Scientist: An aspartate sits among arginines on one helix of our target, a DUF2087 domain-containing protein from Micrococcales, and a 64-residue minibinder lies across it.

The target sequence is: MTQDADLKTVIRARMERTGETYTAAQAAVLALPPPEVTRAVDEIARLVRPFVDGERIVSIPVKRRRRVAVLLHLLSRFEIGRSYAESEVTAILGAAHEDHAWLRRELVNYRYLHRDSGIYRVTTSVPERDATEAQEIPVDEAAFLRSLRTHRGQVQAPG

The starting binder is: MDMARIVRRLIRSKKFSPEIRRYLRFYVRAYRRLRGYADSSFFRRLARLYERLFYIFYEVLEAD

Here is the predicted structure of the unmutated complex.
Amino acid sequence: MTQDADLKTVIRARMERTGETYTAAQAAVLALPPPEVTRAVDEIARLVRPFVDGERIVSIPVKRRRRVAVLLHLLSRFEIGRSYAESEVTAILGAAHEDHAWLRRELVNYRYLHRDSGIYRVTTSVPERDATEAQEIPVDEAAFLRSLRTHRGQVQAPG
Amino acid sequence: MDMARIVRRLIRSKKFSPEIRRYLRFYVRAYRRLRGYADSSFFRRLARLYERLFYIFYEVLEAD
């Protein structure tokens, strides 16, 4: 495939300039977000645009698909693997919108945040959805959730 | 060199195949949208990953 040949050229050019092994240069190139992840993130960004002004959510969407897009956008402000006290969740969501308690409940109801004994964590798995719920999800949910894991840390390059 | 200049060089270059140019334009569009949400730490970190992509491809342009 022409794209594969071009990518090999990019990898070799990087080796020449950096002195890296092919495996190290390849790992750096492959750590970039896959197209499906980029599509999911781009679509969320596009869908939330009318509802976002800087850090603020200026209004909560009426339509459920756009509302879920806002929830996924807000989820992106949390780090996977980090435990949050409720006060920390309130601070993050309150910076976005005054109705932070409602947003917190929605994030839990959609199973994007898990709450246990007052401690919150971002989901590490794609929530199971029935057909009705699936219609409310505006993007490739697995791809978007993967973006949260990808940006937190680089895939460690083999040395 | 600032990222805006690098991106312009990348999308205007004829050094890459048409398929790679479409690939780069796709990521450039996504990057520009994410830059509009610079206040979000997630979108900011992801935008930096796309900047790394642009630097990697820019290295190919400068290899000549």

Colleague: Every structure here comes from a model, and every effect on binding is a prediction drawn from those structures, not a measurement.

Scientist: The first round is L53D, in the binder's third helix, where leucine rests against target Leu32. Could it weaken the interaction?

Colleague: Yes, it is predicted to, so the starting design stays. The variant has no reliable placement, though a charge beside Leu32 is plausibly a poor substitute for hydrophobic contact.

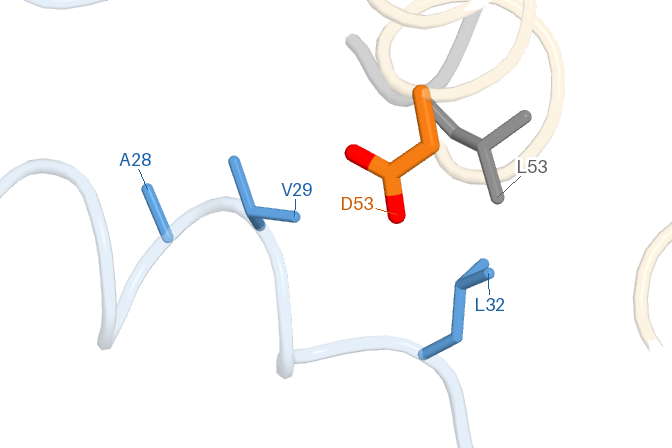
L53D beside target Ala28, Val29 and Leu32, with the old side chain gray, the new one orange and target residues blue. Dashes in these pictures mark polar contacts in a single prediction; the discussion ignores those that don't recur across predictions.

Scientist: Phe26, in the binder's second helix, touches target Pro35, Thr38 and Arg39. With F26E, would binding get stronger?

Colleague: Yes, predicted binding strengthens, and F26E is carried forward. Glutamate still lies against Arg39 and adds a salt bridge to it, while binder Tyr23 picks up Pro35. Charge pairing probably explains the gain.

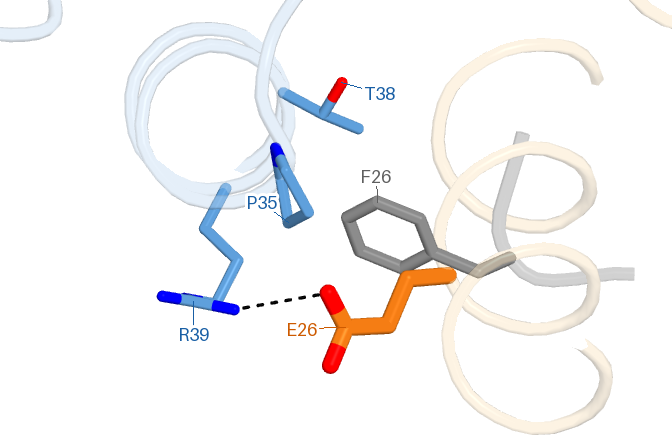
F26E with target Pro35, Thr38 and Arg39.

Scientist: Back at binder Leu53, against target Leu32, is L53V a favourable mutation?

Colleague: It is predicted to be neutral, so leucine stays. Valine touches target Leu32 and Pro33, with contacts gained and lost elsewhere. A smaller hydrophobic side chain seems adequate.

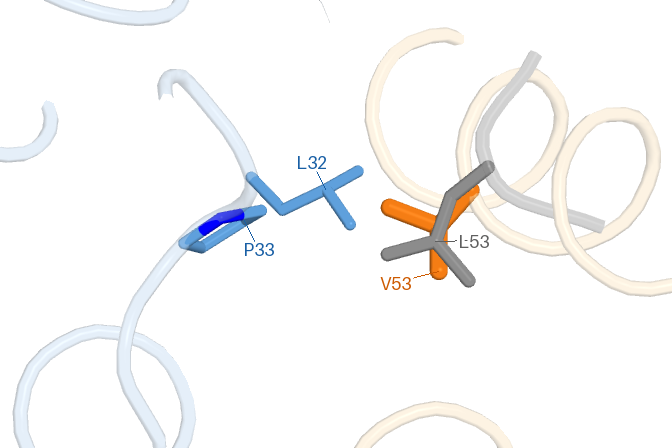
L53V with target Leu32 and Pro33.

Scientist: Tyr23, in the binder's second helix, now leans on target Pro35. Before I order Y23W, does it hurt binding?

Colleague: No, it is expected to help, and it joins the best design so far. Tryptophan keeps Pro35 and reaches target Gln3, so the larger ring probably covers more surface.

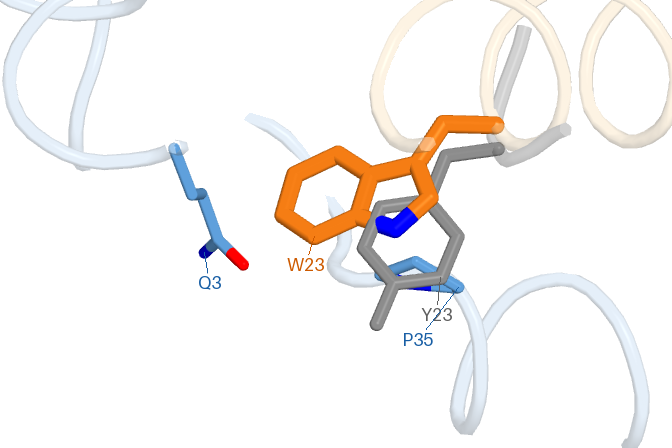
Y23W with target Gln3 and Pro35.

Scientist: On the same helix, binder Arg33 forms a salt bridge with target Asp42, hydrogen-bonds to its backbone, and touches Ala45 and Arg46. I claim R33K binds about equally. True or false?

Colleague: False; predicted binding is far worse, and arginine stays. No dependable bound structure emerges. Since lysine keeps the charge, arginine's reach and broad hydrogen-bonding group may be what matter.

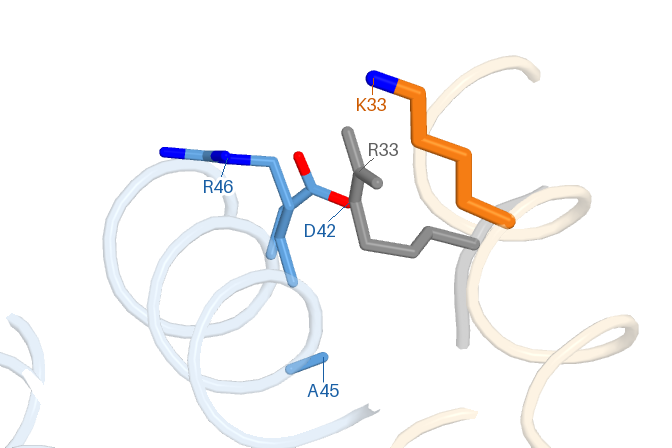
R33K with target Asp42, Ala45 and Arg46.

Scientist: Ser40, in the binder's loop before the third helix, only grazes target Gly54, Glu55 and His73. Could S40N weaken the interaction?

Colleague: Unlikely; it is predicted to strengthen it, and it is kept. Asparagine hydrogen-bonds to His73 and the Gly54 backbone. Other contacts appear too, including a hydrogen bond from binder Gly36's backbone to target Arg49. The longer side chain probably spans a gap that serine cannot.

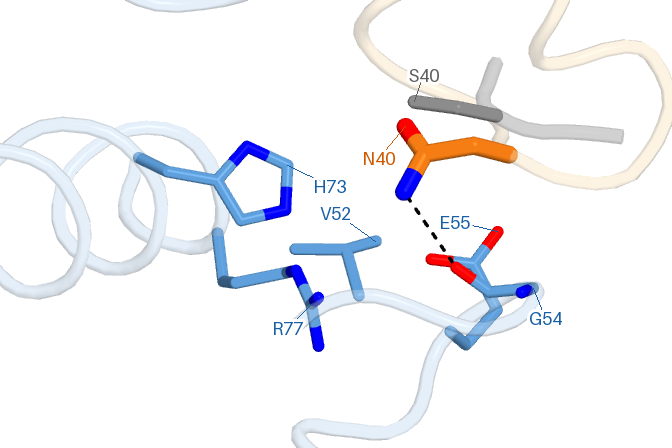
S40N with target Val52, Gly54, Glu55, His73 and Arg77.

Scientist: Glu59, in the binder's third helix, pairs with target Arg14 and lies against Arg17. Would E59D bind more strongly?

Colleague: No, computed binding stays about the same, so glutamate remains. The shorter aspartate touches Arg17 but loses the Arg14 salt bridge, which suggests that bridge contributes little.

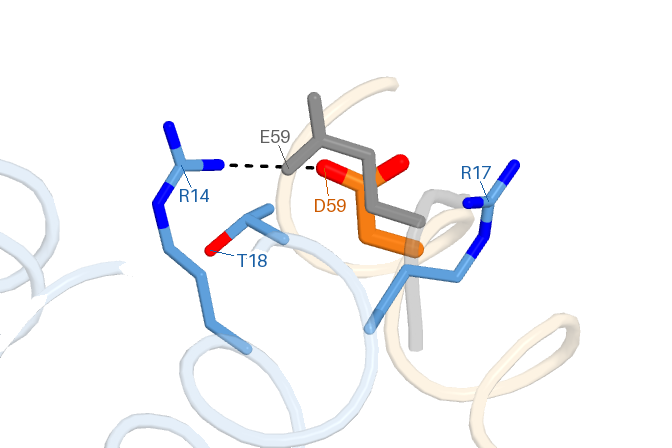
E59D with target Arg14, Arg17 and Thr18.

Scientist: Early in that helix, binder Phe42 sits against target Ser76, Phe144 and Leu148. Is F42H favourable?

Colleague: No, the prediction is unfavourable, and it is dropped. Histidine gains a hydrogen bond to target Ser147 but leaves Phe144. Binder Asn40 and Ser41 also lose their bonds to target Gly54 and Glu55, respectively. This patch appears to prefer a nonpolar ring.

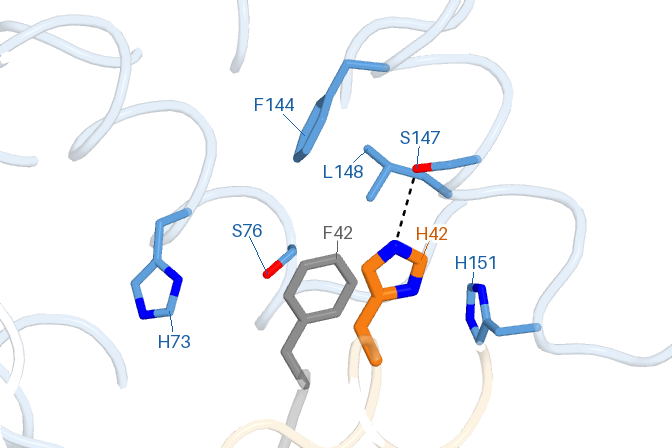
F42H with target Ser76, Phe144, Ser147 and Leu148 among the residues shown.

Scientist: Binder Leu53 now touches both Leu32 and Pro33 of the target. In this round, I claim L53V about matches the best design so far. True or false?

Colleague: True, as modelled, and leucine again stays. Valine keeps those contacts, which may be why little changes, although binder Ile56 loses touch with Leu32.

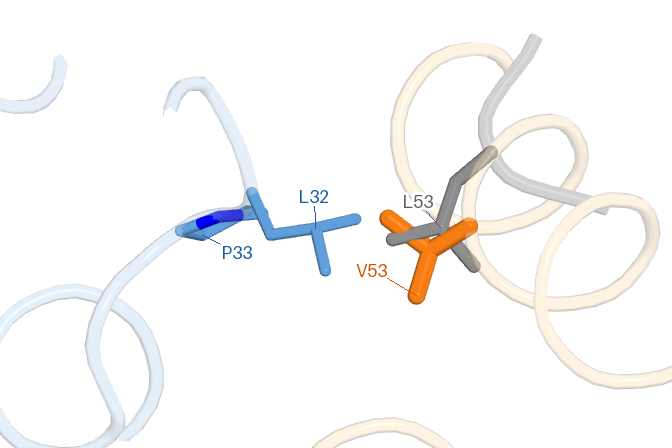
L53V beside target Leu32 and Pro33.

Scientist: Arg45, in the binder's third helix, just brushes target Ser76. Could R45L weaken the interaction?

Colleague: Unlikely; predicted binding is similar, and the mutation is not adopted. Leucine settles against target His151, apparently too marginal a contact to matter.

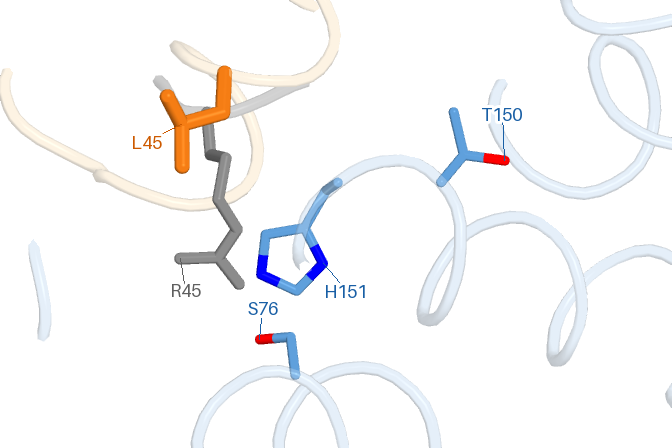
R45L with target Ser76, Thr150 and His151.

Scientist: Ser17, in a binder loop, hydrogen-bonds to target Asp6. If the binder carried S17Q, would binding get stronger?

Colleague: No, it is expected to stay about level, so serine remains. Glutamine touches Asp6 without the hydrogen bond, and binder Glu62 loses its salt bridge to target Arg17. Neither interaction seems essential.

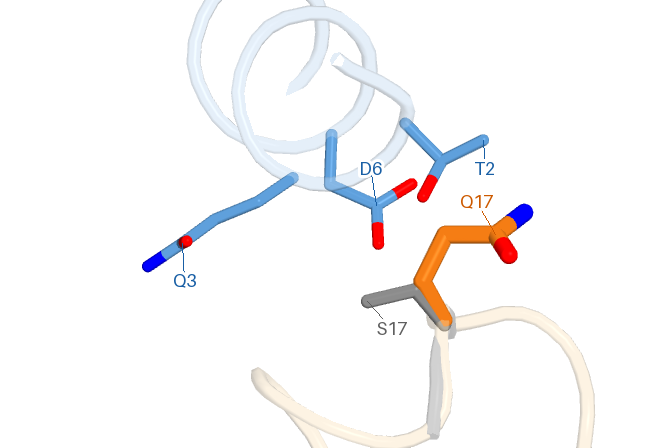
S17Q with target Thr2, Gln3 and Asp6, the old binder laid onto the new pose.

Scientist: Binder Asn40 hydrogen-bonds to target His73 and the Gly54 backbone. Before N40D goes on the order sheet, does it hurt binding?

Colleague: No, the prediction is essentially neutral, and asparagine stays. Aspartate loses the Gly54 bond but keeps the one to His73. Serine lacks that His73 bond, so it may be the more useful.

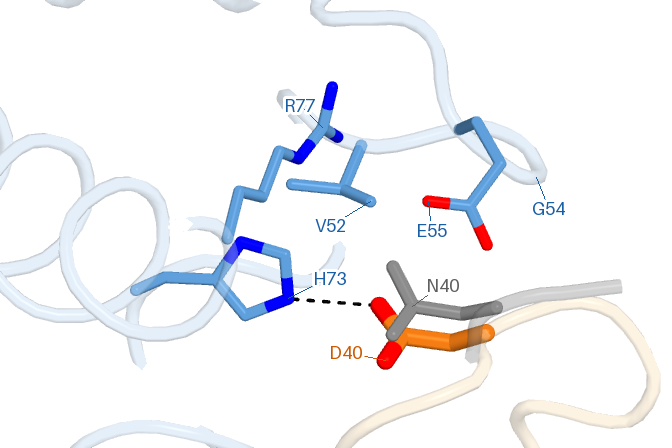
N40D with target Val52, Gly54, Glu55, His73 and Arg77.

Scientist: In the same loop, binder Tyr37 lies over target Ala45, Arg49 and Val52, hydrogen-bonding to the Ala45 and Arg49 backbones. Y37E binds about equally: true or false?

Colleague: False; it is predicted to bind far worse and is discarded. Glutamate forms a salt bridge with Arg49, but tyrosine's packing and backbone bonds vanish, as does binder Gly36's bond to Arg49. The charge pair presumably cannot repay those losses.

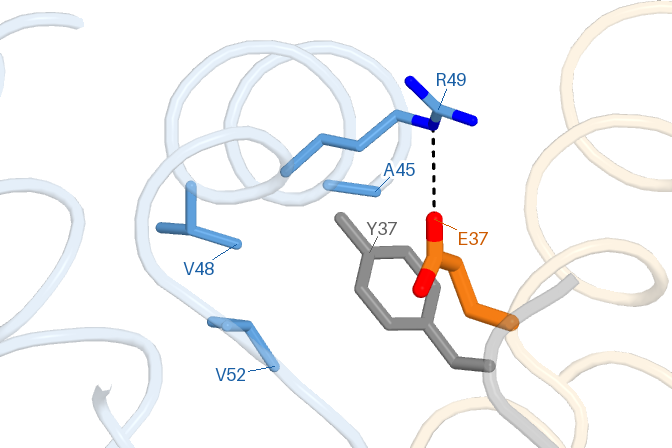
Y37E with target Ala45, Val48, Arg49 and Val52.

Scientist: Starting from that same tyrosine and its contacts, is Y37Q favourable?

Colleague: It is computed to be neither favourable nor harmful, so tyrosine remains. Glutamine keeps the bond to target Ala45's backbone and rests on Arg49, though binder Gly36's bond is again lost. Tyrosine and glutamine can donate a hydrogen bond, whereas charged glutamate cannot, so donation may matter more than the ring.

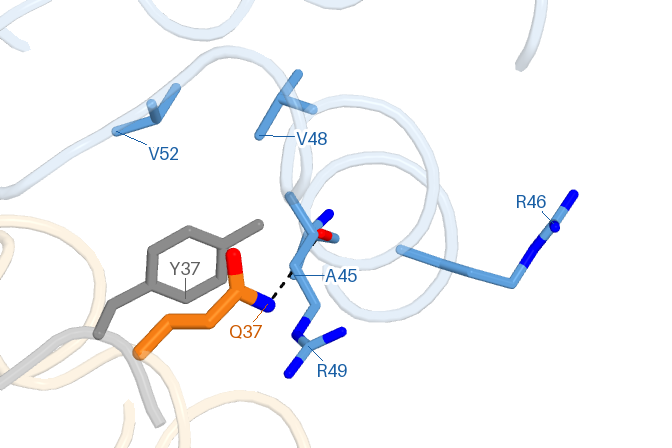
Y37Q with target Ala45, Arg46, Val48, Arg49 and Val52.

Scientist: Ala30, in the binder's second helix, sits against target Asp42. Could A30E weaken the interaction?

Colleague: Yes, the predicted loss is large, and alanine stays. The variant cannot be placed with confidence, but glutamate would likely crowd Asp42 and repel it.

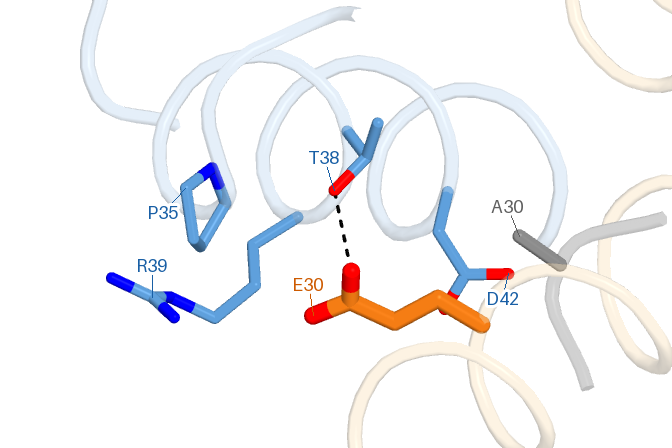
A30E with target Pro35, Thr38, Arg39 and Asp42.

Scientist: With A30S at that same contact with target Asp42, would binding get stronger?

Colleague: No, it is predicted to weaken greatly, so alanine is retained. Serine still touches Asp42, and that contact alone does not explain the drop. Binder Gly36, Asn40 and Ser41 lose hydrogen bonds to the target, so the fit may shift, and burying a hydroxyl may be costly.

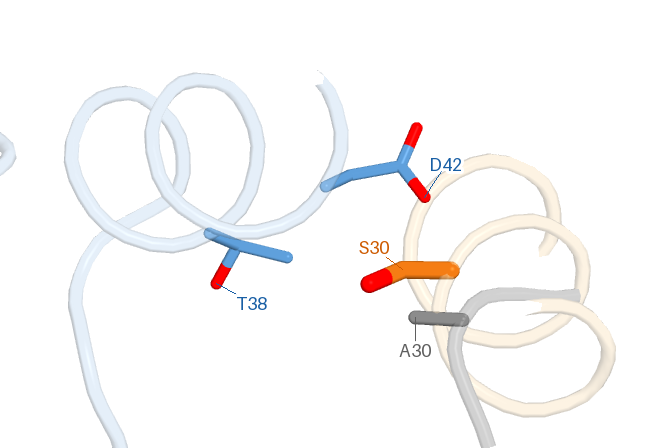
A30S with target Thr38 and Asp42.

Scientist: Which design comes out best overall?

Colleague: The one carrying F26E, Y23W and S40N. It is predicted to bind far better than the start, with a confidently modelled interface.

Its sequence is: MDMARIVRRLIRSKKFSPEIRRWLREYVRAYRRLRGYADNSFFRRLARLYERLFYIFYEVLEAD

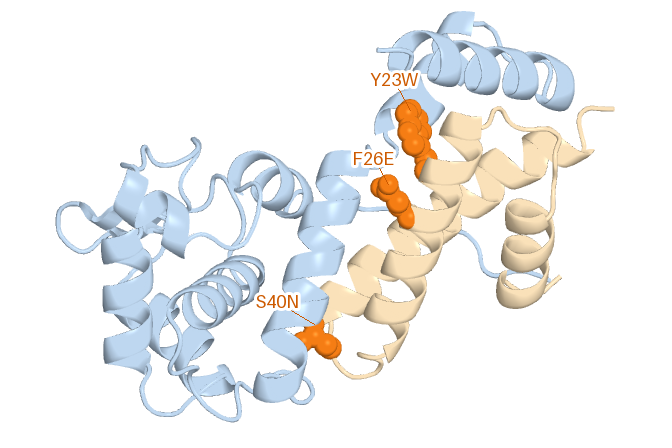
The final complex, with the target pale blue, the binder pale orange and the side chains changed by Y23W, F26E and S40N as orange spheres.

Scientist: So what does this target want from a binder?

Colleague: Around target Asp42, the predictions favour a small nonpolar alanine at binder position 30 and arginine specifically at 33. Along that binder helix, they favour glutamate at 26, facing target Arg39, and a large aromatic at 23, over target Pro35.

In the binder's loop, they favour a neutral hydrogen-bond donor at 37, such as tyrosine or glutamine, and asparagine or aspartate at 40 to reach target His73. Its third helix does best with nonpolar contacts, phenylalanine at 42 and leucine or valine at 53. Binder positions 17, 45 and 59 tolerate the mutations tried.

The predictions argue against glutamate or serine at binder position 30, lysine at 33 and glutamate at 37, and less severely against histidine at 42 and aspartate at 53. A new salt bridge or hydrogen bond has to be weighed against the contacts it displaces.